# Side-chain swaps in an antibody Fv against a Spirochaetota nucleotidyltransferase domain

Target, a polymerase beta nucleotidyltransferase domain-containing protein from unclassified Spirochaetota: MDKILIDISKIIQRILSNNKVPLNKIILFGSRAKGTNFYNSDFDLLLMIEIKLNRTQKAVLAKKIRNELADLYLKNRITSGTDIIIRTPAEAEEFRSLAFSVTAQALKEGKVIWPLK

Starting Fv: VH: QVQLVQSGAEVKKPGSSVKVSCKASGGSLSGYVISWVRQAPGQGLEWMGGILPIFGTTNYAQKFQGRVTITADESTSTAYMELSSLRSEDTAVYYCARSPDKKHLIDESRGFVFGIWGQGTTVTVSS VL: QSALTQPASVSASPGQSITISCTGTSSDVESFESVSWYQQHPGKAPKLLIFDVKILISGVSHRFSGSKSGNTASLTISGLQAEDEADYYCSSSAKKGGLVFGTGTKVTVL

Backbone model:
């Protein structure tokens, strides 16, 4: 697994631990997971968490993650952005019936980058 | 500001096909739900189907299943809707619409909310 | 394929309030949990006003408000102005995972 994905995973784990949000898994999806990406393509990440957060709490957490990842990207000369989706297993099940469930498709087609087997 | 710019008006004969394009200007289609909605003269809005380009996932209204094909080209930020076996009843204005922002991806309940609309493409089917 | 039921037309004088109903009576409606409202002036594309029943889009006048009770959602326009004369559509999810629009309501300002 690419070193950048390992470092992304470590940063996310630390931030969620510091905010007392139990993390279940981190899933990479989109072009980088398919291998069809450009080197400046966004990192599309699904965070499966064990406690329910409202929209504001998810937005605050995502912003904290993006800010720290921006520092990591700068150090590695990466110009990519990061898109973050935060879900519980209950939310994932609820969204399965929607016409366009990004969560369901990410779980089906994405690559688990944490935890590793 | 993202704008959706659609291809021009078309006049078609019954039995033919039409392909309408929808190009995002000043933004992207990737990571957004793109829907196609039509409106016959003097009638209401009718959802035809949509695509989630980041996965290539499509969903079509049952009425149009088998006649409609929706695609997207991420490299050109353009979505397409093709309607085949045209009938006079398909005479309508065809709109593309995109979900409003990236936060809709983290809230699938908002995936059916369209804050950005194309200008519409008039398709006339006559013999 | 099915539509949400709306009154065909509603009219009132400037300054009055109107309410447009949207009823999920179709067998095709999956859920009435998230209702959106669109305004359409003649010859124009629809404009999103409200989503999630009552959340106004940035820049939309606070004269517009939304509510829901049971299988009926409502759009209220207070302080009616000439510019509010338009067609109004509600929307919600359909049972087969798509979207359904309401039948539309023509608002006339007298």
């Amino acid at each position: 697994m690419d070193k950048i994905l390992i470092d992304i995973s470590k940063i996310i784990q630390r931030i969620l631990s510091n905010n007392k949000v139990p993390l279940n898994k981190i899933i990479l999806f989109g072009s980088r997971a398919k291998g069809t990406n450009f080197y400046n393509s966004d990192f599309d990440l699904l965070l499966m968490i064990e406690i329910k957060l409202n929209r504001t709490q998810k937005a605050v957490l995502a912003k904290k993650i993006r800010n720290e990842l921006a520092d990591l990207y700068l150090k590695n000369r990466i110009t990519s952005g990061t898109d973050i989706i935060i879900r519980t297993p209950a939310e994932a099940e609820e969204f399965r019936s929607l016409a366009f469930s990004v969560t369901a498709q990410a779980l089906k087609e994405g690559k688990v980058i944490w935890p590793l087997k | 500001q993202v704008q959706l710019v659609q291809s021009g008006a078309e006049v078609k004969k019954p039995g033919s096909s039409v392909k309408v394009s929808c190009k995002a200007s000043g933004g992207s289609l990737s990571g957004y739900v793109i829907s196609w909605v039509r409106q016959a003269p003097g009638q209401g809005l009718e959802w035809m189907g949509g695509i989630l380009p980041i996965f290539g996932t499509t969903n079509y209204a049952q009425k149009f299943q088998g006649r409609v094909t929706i695609t997207a080209d991420e490299s050109t930020s353009t979505a397409y809707m093709e309607l085949s076996s045209l009938r006079s009843e398909d005479t309508a204005v065809y709109y593309c619409a995109r979900s409003p922002d990236k936060k809709h991806l983290i809230d699938e309940s908002r995936g059916f909310v369209f804050g950005i609309w194309g200008q519409g493409t008039t398709v006339t089917v006559s013999s | 394929q099915s539509a949400l039921t709306q009154p065909a037309s509603v009219s009132a004088s400037p300054g009055q309030s109107i309410t447009i109903s949207c009823t999920g009576t179709s067998s095709d409606v999956e859920s009435f949990e998230s209702v959106s409202w669109y305004q359409q002036h003649p010859g124009k594309a629809p404009k999103l006003l409200i989503f999630d029943v009552k959340i106004l889009i940035s820049g939309v006048s606070h004269r517009f408000s939304g509510s829901k009770s049971g299988n009926t959602a409502s759009l209220t326009i207070s302080g009616l102005q000439a510019e509010d004369e338009a067609d109004y559509y509600c929307s919600s999810s359909a049972k087969k995972g798509g979207l359904v629009f309401g039948t539309g309501t023509k608002v006339t300002v007298l």

Numbering runs sequentially along each chain. Binder residues are prefixed VH or VL, and unprefixed residues belong to the target. All structures and binding effects were computed rather than measured.

The site combined nonpolar side chains (F29, F95, F100, V102) with charged ones (R55, K58, D83, R87). In the starting design, the first lead, CDR-H2 lay against F29, F100 and V102, while CDR-H3 formed salt bridges to R55, D83 and R87.

## VH E to D at position 108, R to E at position 110 and F to L at position 112

Following these swaps, the complex showed improved predicted binding, and the candidate became the current lead. VH E108 had paired with R87, packed against F95 and S101, and hydrogen-bonded to T103 and the V102 backbone. VH E110 took over that niche, while VH D108 bridged to R55 and K58. VH L112 kept the contact with F100, although VH K102 lost its bridge to D42. Removing VH R110 from beside the like-charged R55 plausibly helped, but no swap was isolated.

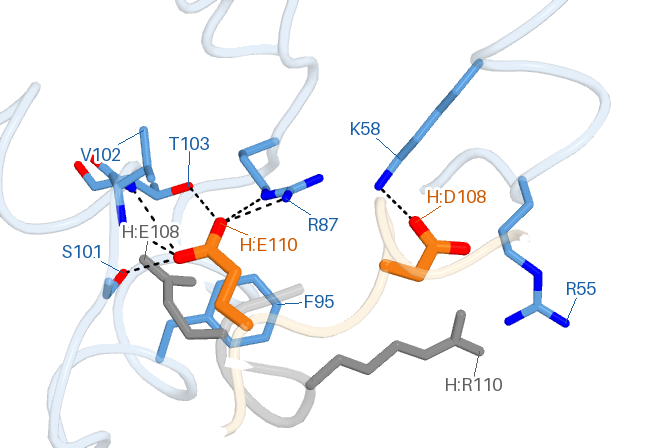
VH E to D at position 108 and R to E at position 110 near R55, K58 and R87, with old side chains gray, new ones orange and target residues blue. Only one of the repeated predictions is pictured each time, with dashes for its possible hydrogen bonds; the description keeps to bonds found in a majority of the models.

## VH L to I at position 105, I to V at position 106 and G to F at position 111

Carrying these swaps, the binder was predicted to be impaired relative to the current lead. VH I105 lost the leucine's faint contact with R55, and VH V106 only grazed I84 and R87. VH F111 packed against F95 and L98, so the contacts offered no clear reason for the decline.

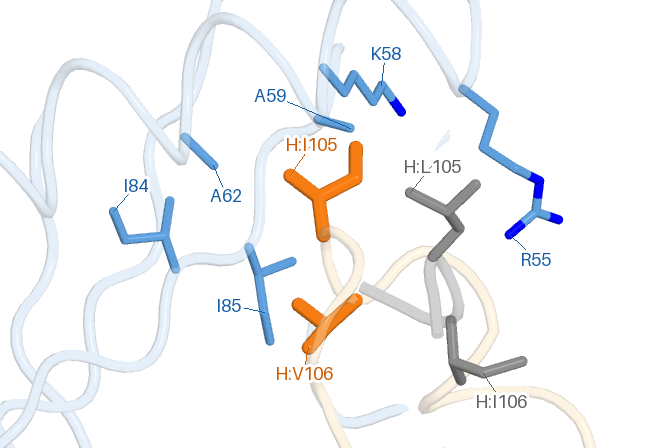
VH I to V at position 106 and L to I at position 105, with R55, K58, I84 and I85.

## VH G to Q at position 50, L to Y at position 105 and L to K at position 112

In this model, the swaps appeared to leave the binder far worse at binding, with no reliable placement on the target. VH G50 had skimmed F100, VH L112 had packed against it, and VH L105 had brushed R55. Added bulk and charge beside the F100 ring may have been poorly tolerated.

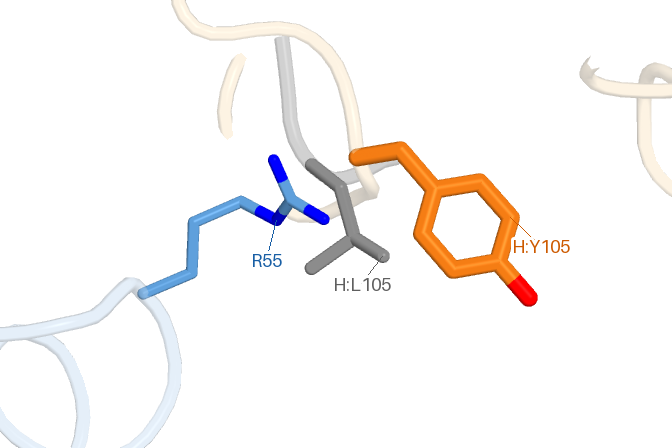
VH L to Y at position 105 near R55, laid onto the earlier pose.

## VH G to L at position 50, L to S at position 52 and T to Y at position 57

This candidate's affinity was estimated to be far lower than that of the current lead, and its pose was uncertain. VH L52 had covered F100 and V102, which a small polar serine would do poorly. The larger side chains might also have crowded F100 or disrupted the hydrogen bond from VH T57 to Q105.

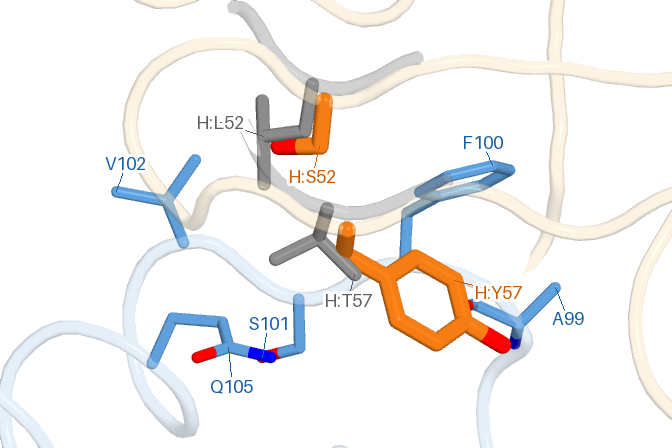
VH T to Y at position 57 and L to S at position 52 near F100, V102 and Q105, laid onto the earlier pose.

## VH P to A at position 53, D to F at position 108 and L to V at position 112

Once these swaps were introduced, the modelled interaction weakened. VH F108 made no lasting contact where aspartate had bridged R55 and K58. The shorter VH V112 scarcely reached F100, and VH A53 lost a marginal contact with K34. Lost charge pairing and looser packing could both have contributed.

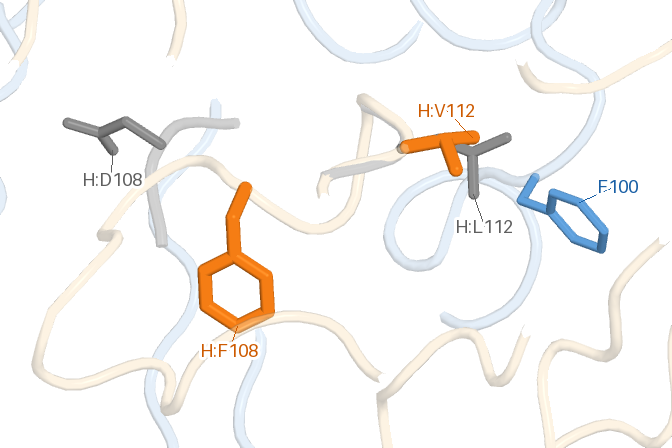
VH D to F at position 108 and L to V at position 112, with F100.

## VH V to G at position 33, T to F at position 58 and N to T at position 59

Following these swaps, predicted binding was severely impaired, and no dependable pose emerged. VH V33 and VH N59 had packed against F100, with VH T58 at its edge. The swaps probably disturbed the enclosure around that ring, though their separate effects were unresolved.

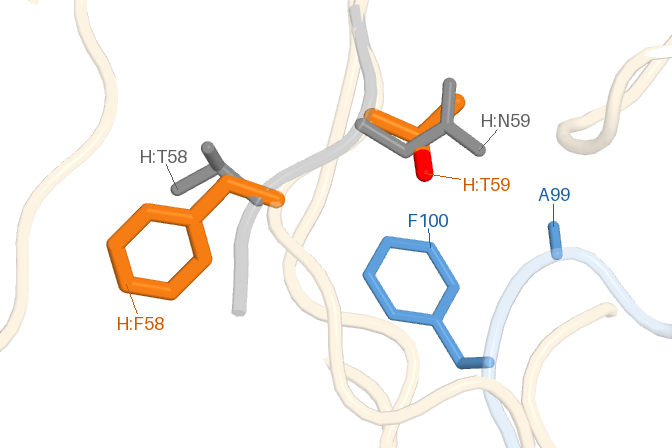
VH N to T at position 59 and T to F at position 58 near A99 and F100, laid onto the earlier pose.

## VH F to Y at position 55, E to F at position 110 and G to E at position 115

Carrying these swaps, the binder was predicted to be greatly impaired against the current lead, and its pose shifted. VH F55 had nestled among F29, V102, Q105, A106 and E109, whereas tyrosine retained only Q105, perhaps because its hydroxyl fitted poorly. VH I54 also left F29 and G30. VH F110 gave up the R87 niche and merely brushed R55, while VH position 115 stayed out of contact.

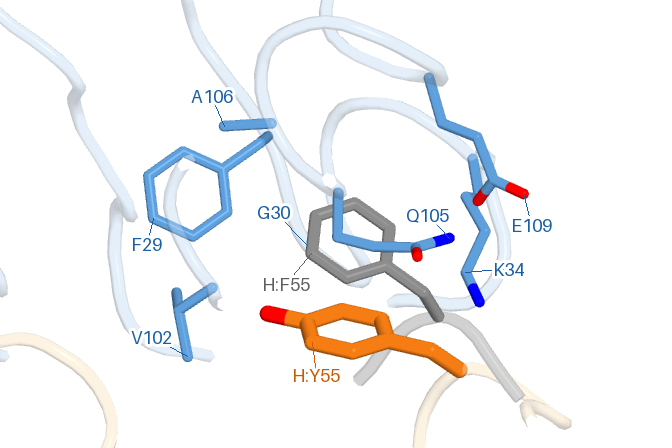
VH F to Y at position 55, with F29, V102, Q105, A106 and E109.

## VH L to F at position 52, I to P at position 54 and D to W at position 108

In this model, the swaps appeared to leave the binder much worse at binding, without a credible pose. VH I54 had packed against F29 and G30 and made a backbone hydrogen bond to K34, an arrangement proline could distort. Phenylalanine may have crowded F100 and V102, and tryptophan could not replace the salt bridges to R55 and K58.

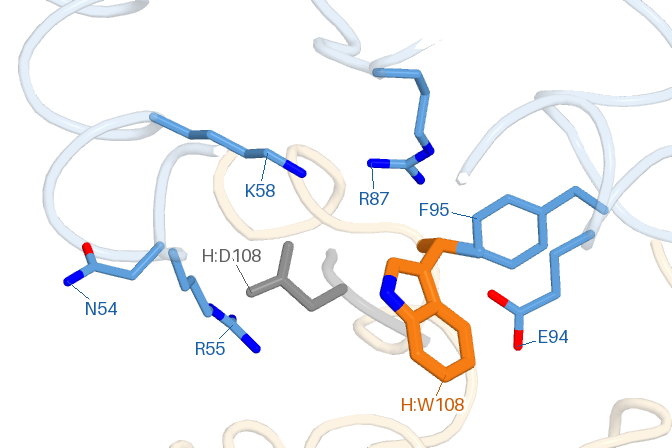
VH D to W at position 108, with R55, K58 and R87.

## VH E to H at position 110

This candidate's affinity was estimated to be close to that of the current lead, which was retained. Histidine made no stable contact, giving up the bridge to R87 and the hydrogen bonds around S101 to T103. The contacts did not explain why this cost so little.

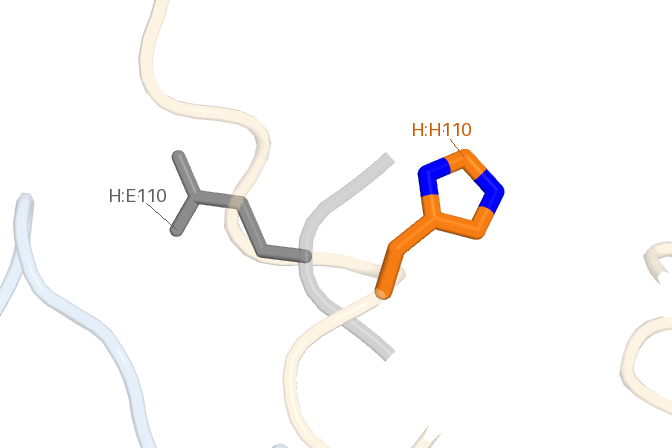
VH E to H at position 110, with no target residue close enough to draw.

## VH I to L at position 54, T to S at position 57 and D to N at position 108

Once these swaps were introduced, the computed interaction weakened. VH L54 preserved the contacts with F29, G30 and K34, and VH S57 still hydrogen-bonded to Q105. VH N108 traded the bridges to R55 and K58 for a backbone hydrogen bond to R87. Because asparagine resembles aspartate in size, the missing charge was the likeliest cause.

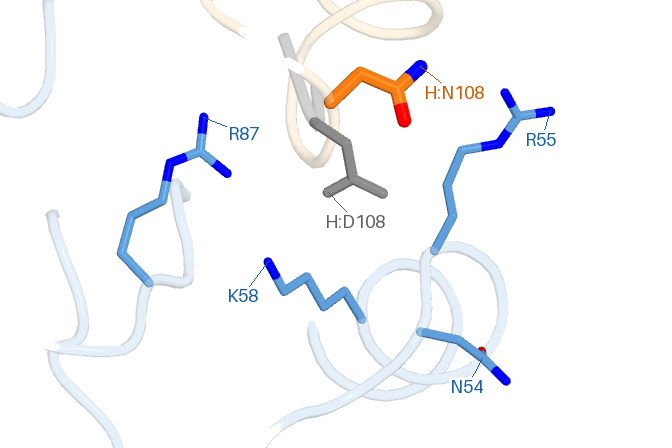
VH D to N at position 108, with R55, K58 and R87.

## VH E to L at position 110

Following this swap, predicted binding was essentially unchanged, and the current lead stood. Leucine, like histidine, left the R87 niche and found no steady partner. The glutamate therefore seemed dispensable, possibly because another acidic residue in the loop could stand in.

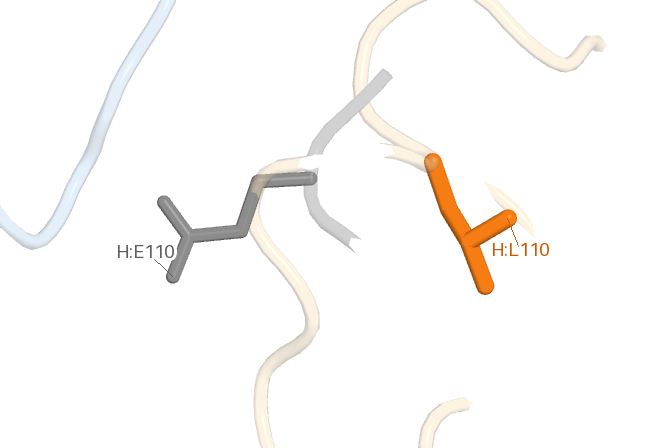
VH E to L at position 110, with no target residue within drawing range.

## VH G to F at position 111

Carrying this swap, the binder was improved in predicted binding and became the current lead. Glycine had only grazed L98, whereas phenylalanine packed against V102. VH T57, VH D107 and VH S109 gained packing on F100, F95 and L98, respectively, and VH D108 now occupied the R87 niche. The ring probably helped by covering nonpolar surface and resettling the loop. Its benefit alone suggested that the accompanying swaps at VH positions 105 and 106 had caused the earlier decline.

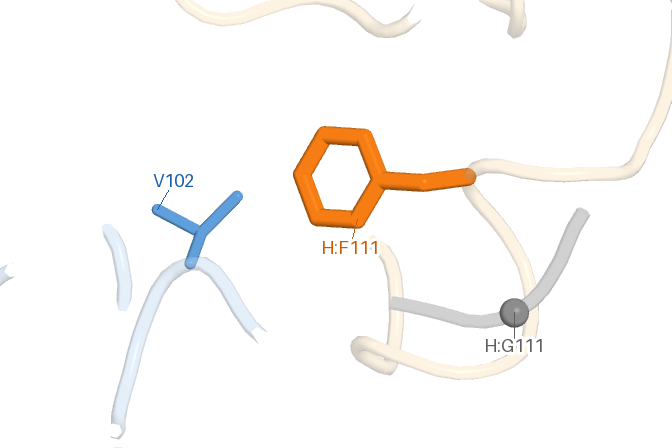
VH G to F at position 111, with V102.

## VH S to N at position 30, I to T at position 51 and F to I at position 111

In this model, the swaps appeared to leave the binder worse at binding. VH I111 lost the ring's packing on V102, VH N30 lost a slight contact with D44, and VH T51 remained marginal to F100. The pose shifted, breaking the backbone bond from VH I106 to R87, and new salt bridges to K58 and R87 evidently did not compensate.

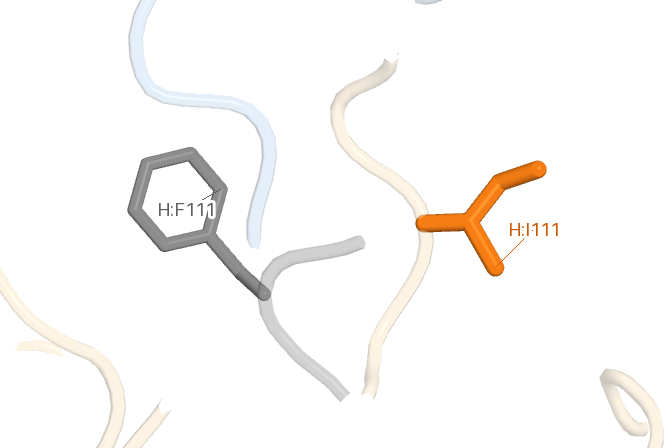
VH F to I at position 111, with no target residue near enough to show.

## VH F to T at position 55, K to N at position 102 and D to I at position 108

This candidate's affinity was estimated to be far below that of the current lead, and it could not be placed with confidence. The swaps removed the ring beside F29 and V102, the lysine paired with D83, and the carboxylate held by R87 and the S101 to T103 segment. Any of these losses could have mattered.

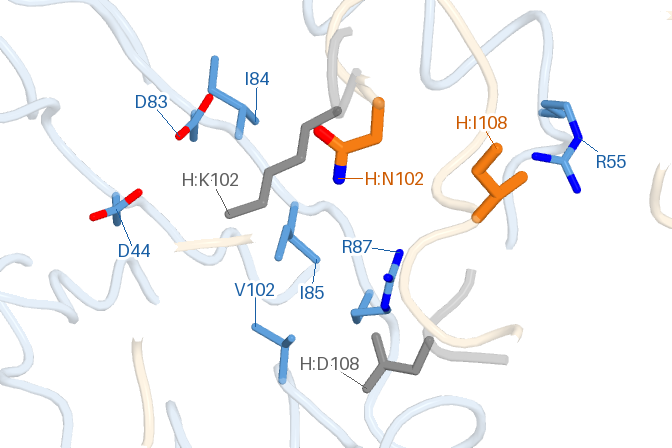
VH D to I at position 108 and K to N at position 102 near D83 and R87, laid onto the earlier pose.

## VH L to I at position 105, VL S to V at position 93 and VL K to G at position 96

Once these swaps were introduced, the modelled interaction strengthened, and the candidate became the current lead. Neither VL position had made steady contact before. VL V93 now packed against L98, VL G96 brushed S97, and VL G97 formed a main-chain hydrogen bond with A99, perhaps aided by the flexibility of the new glycine. VH I105 only grazed R87 instead of R55, and VH T57 lost its packing on F100. The contacts pointed to CDR-L3 as the source of the gain, although no swap was isolated.

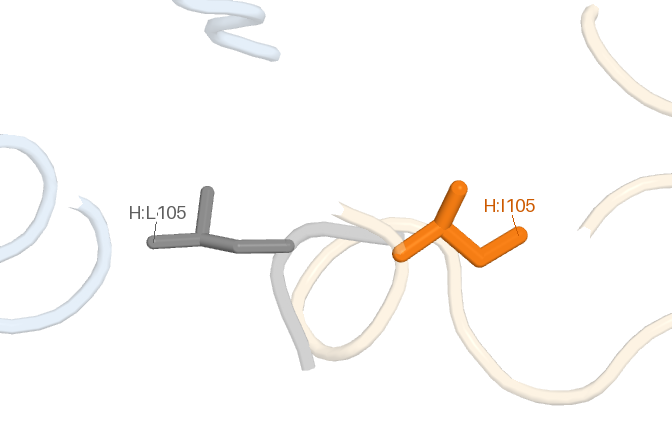
VH L to I at position 105, with no target residue close enough to draw.

## VH N to T at position 59, VH D to R at position 108 and VL D to N at position 52

Following these swaps, predicted binding was greatly impaired, and the pose shifted. VH T59 kept F100 but lost the packing and hydrogen bond to A99. VH R108 vacated the R87 niche, plausibly through charge repulsion, and VL N52 lost the salt bridge to R55. VH E110 paired with R87 instead, without rescuing the candidate.

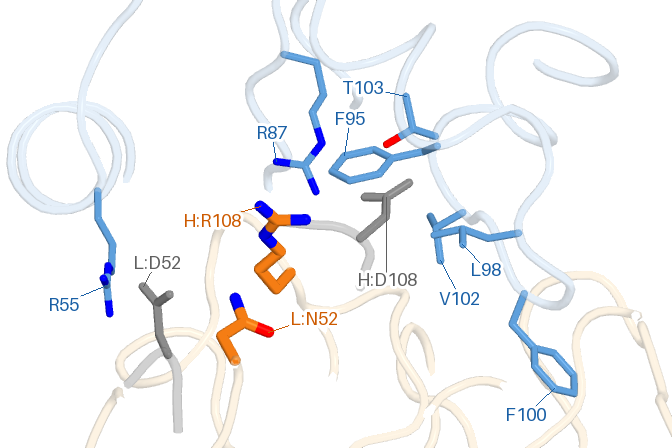
VH D to R at position 108 and VL D to N at position 52, with R55, R87 and T103.

## Final design and target preferences

The best design overall was predicted to bind far better than the start, with a confidently modelled interface. It carried VH I105, D108, E110, F111 and L112, together with VL V93 and G96.

Final Fv: VH: QVQLVQSGAEVKKPGSSVKVSCKASGGSLSGYVISWVRQAPGQGLEWMGGILPIFGTTNYAQKFQGRVTITADESTSTAYMELSSLRSEDTAVYYCARSPDKKHIIDDSEFLVFGIWGQGTTVTVSS VL: QSALTQPASVSASPGQSITISCTGTSSDVESFESVSWYQQHPGKAPKLLIFDVKILISGVSHRFSGSKSGNTASLTISGLQAEDEADYYCSSVAKGGGLVFGTGTKVTVL

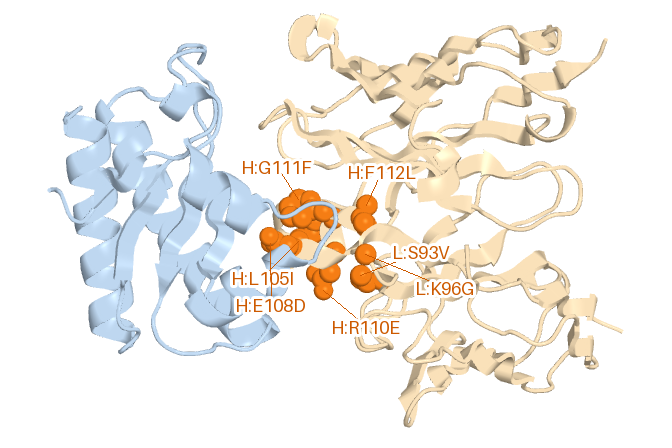
The final complex, with the target pale blue, the binder pale orange and side chains that differ from the start as orange spheres.

The predictions favored close nonpolar packing along L98 to V102: VH V33, VH L52 and VH N59 around F100, VH F55 between F29 and V102, VH F111 on V102, and VL V93 on L98. Only the benefit of VH F111 was established by a single swap.

They also favored complementary charges: an acid at VH position 108 for R87 and the neighboring backbone, VL D52 for R55, and VH K102 for D44 and D83. VH E110 finally paired with R55, but had tolerated histidine or leucine in an earlier lead.

Combinations that removed the acid at VH position 108, replaced VH F55, or put bulk, charge or gaps around F100 were consistently disfavored, so the predictions argued for avoiding them.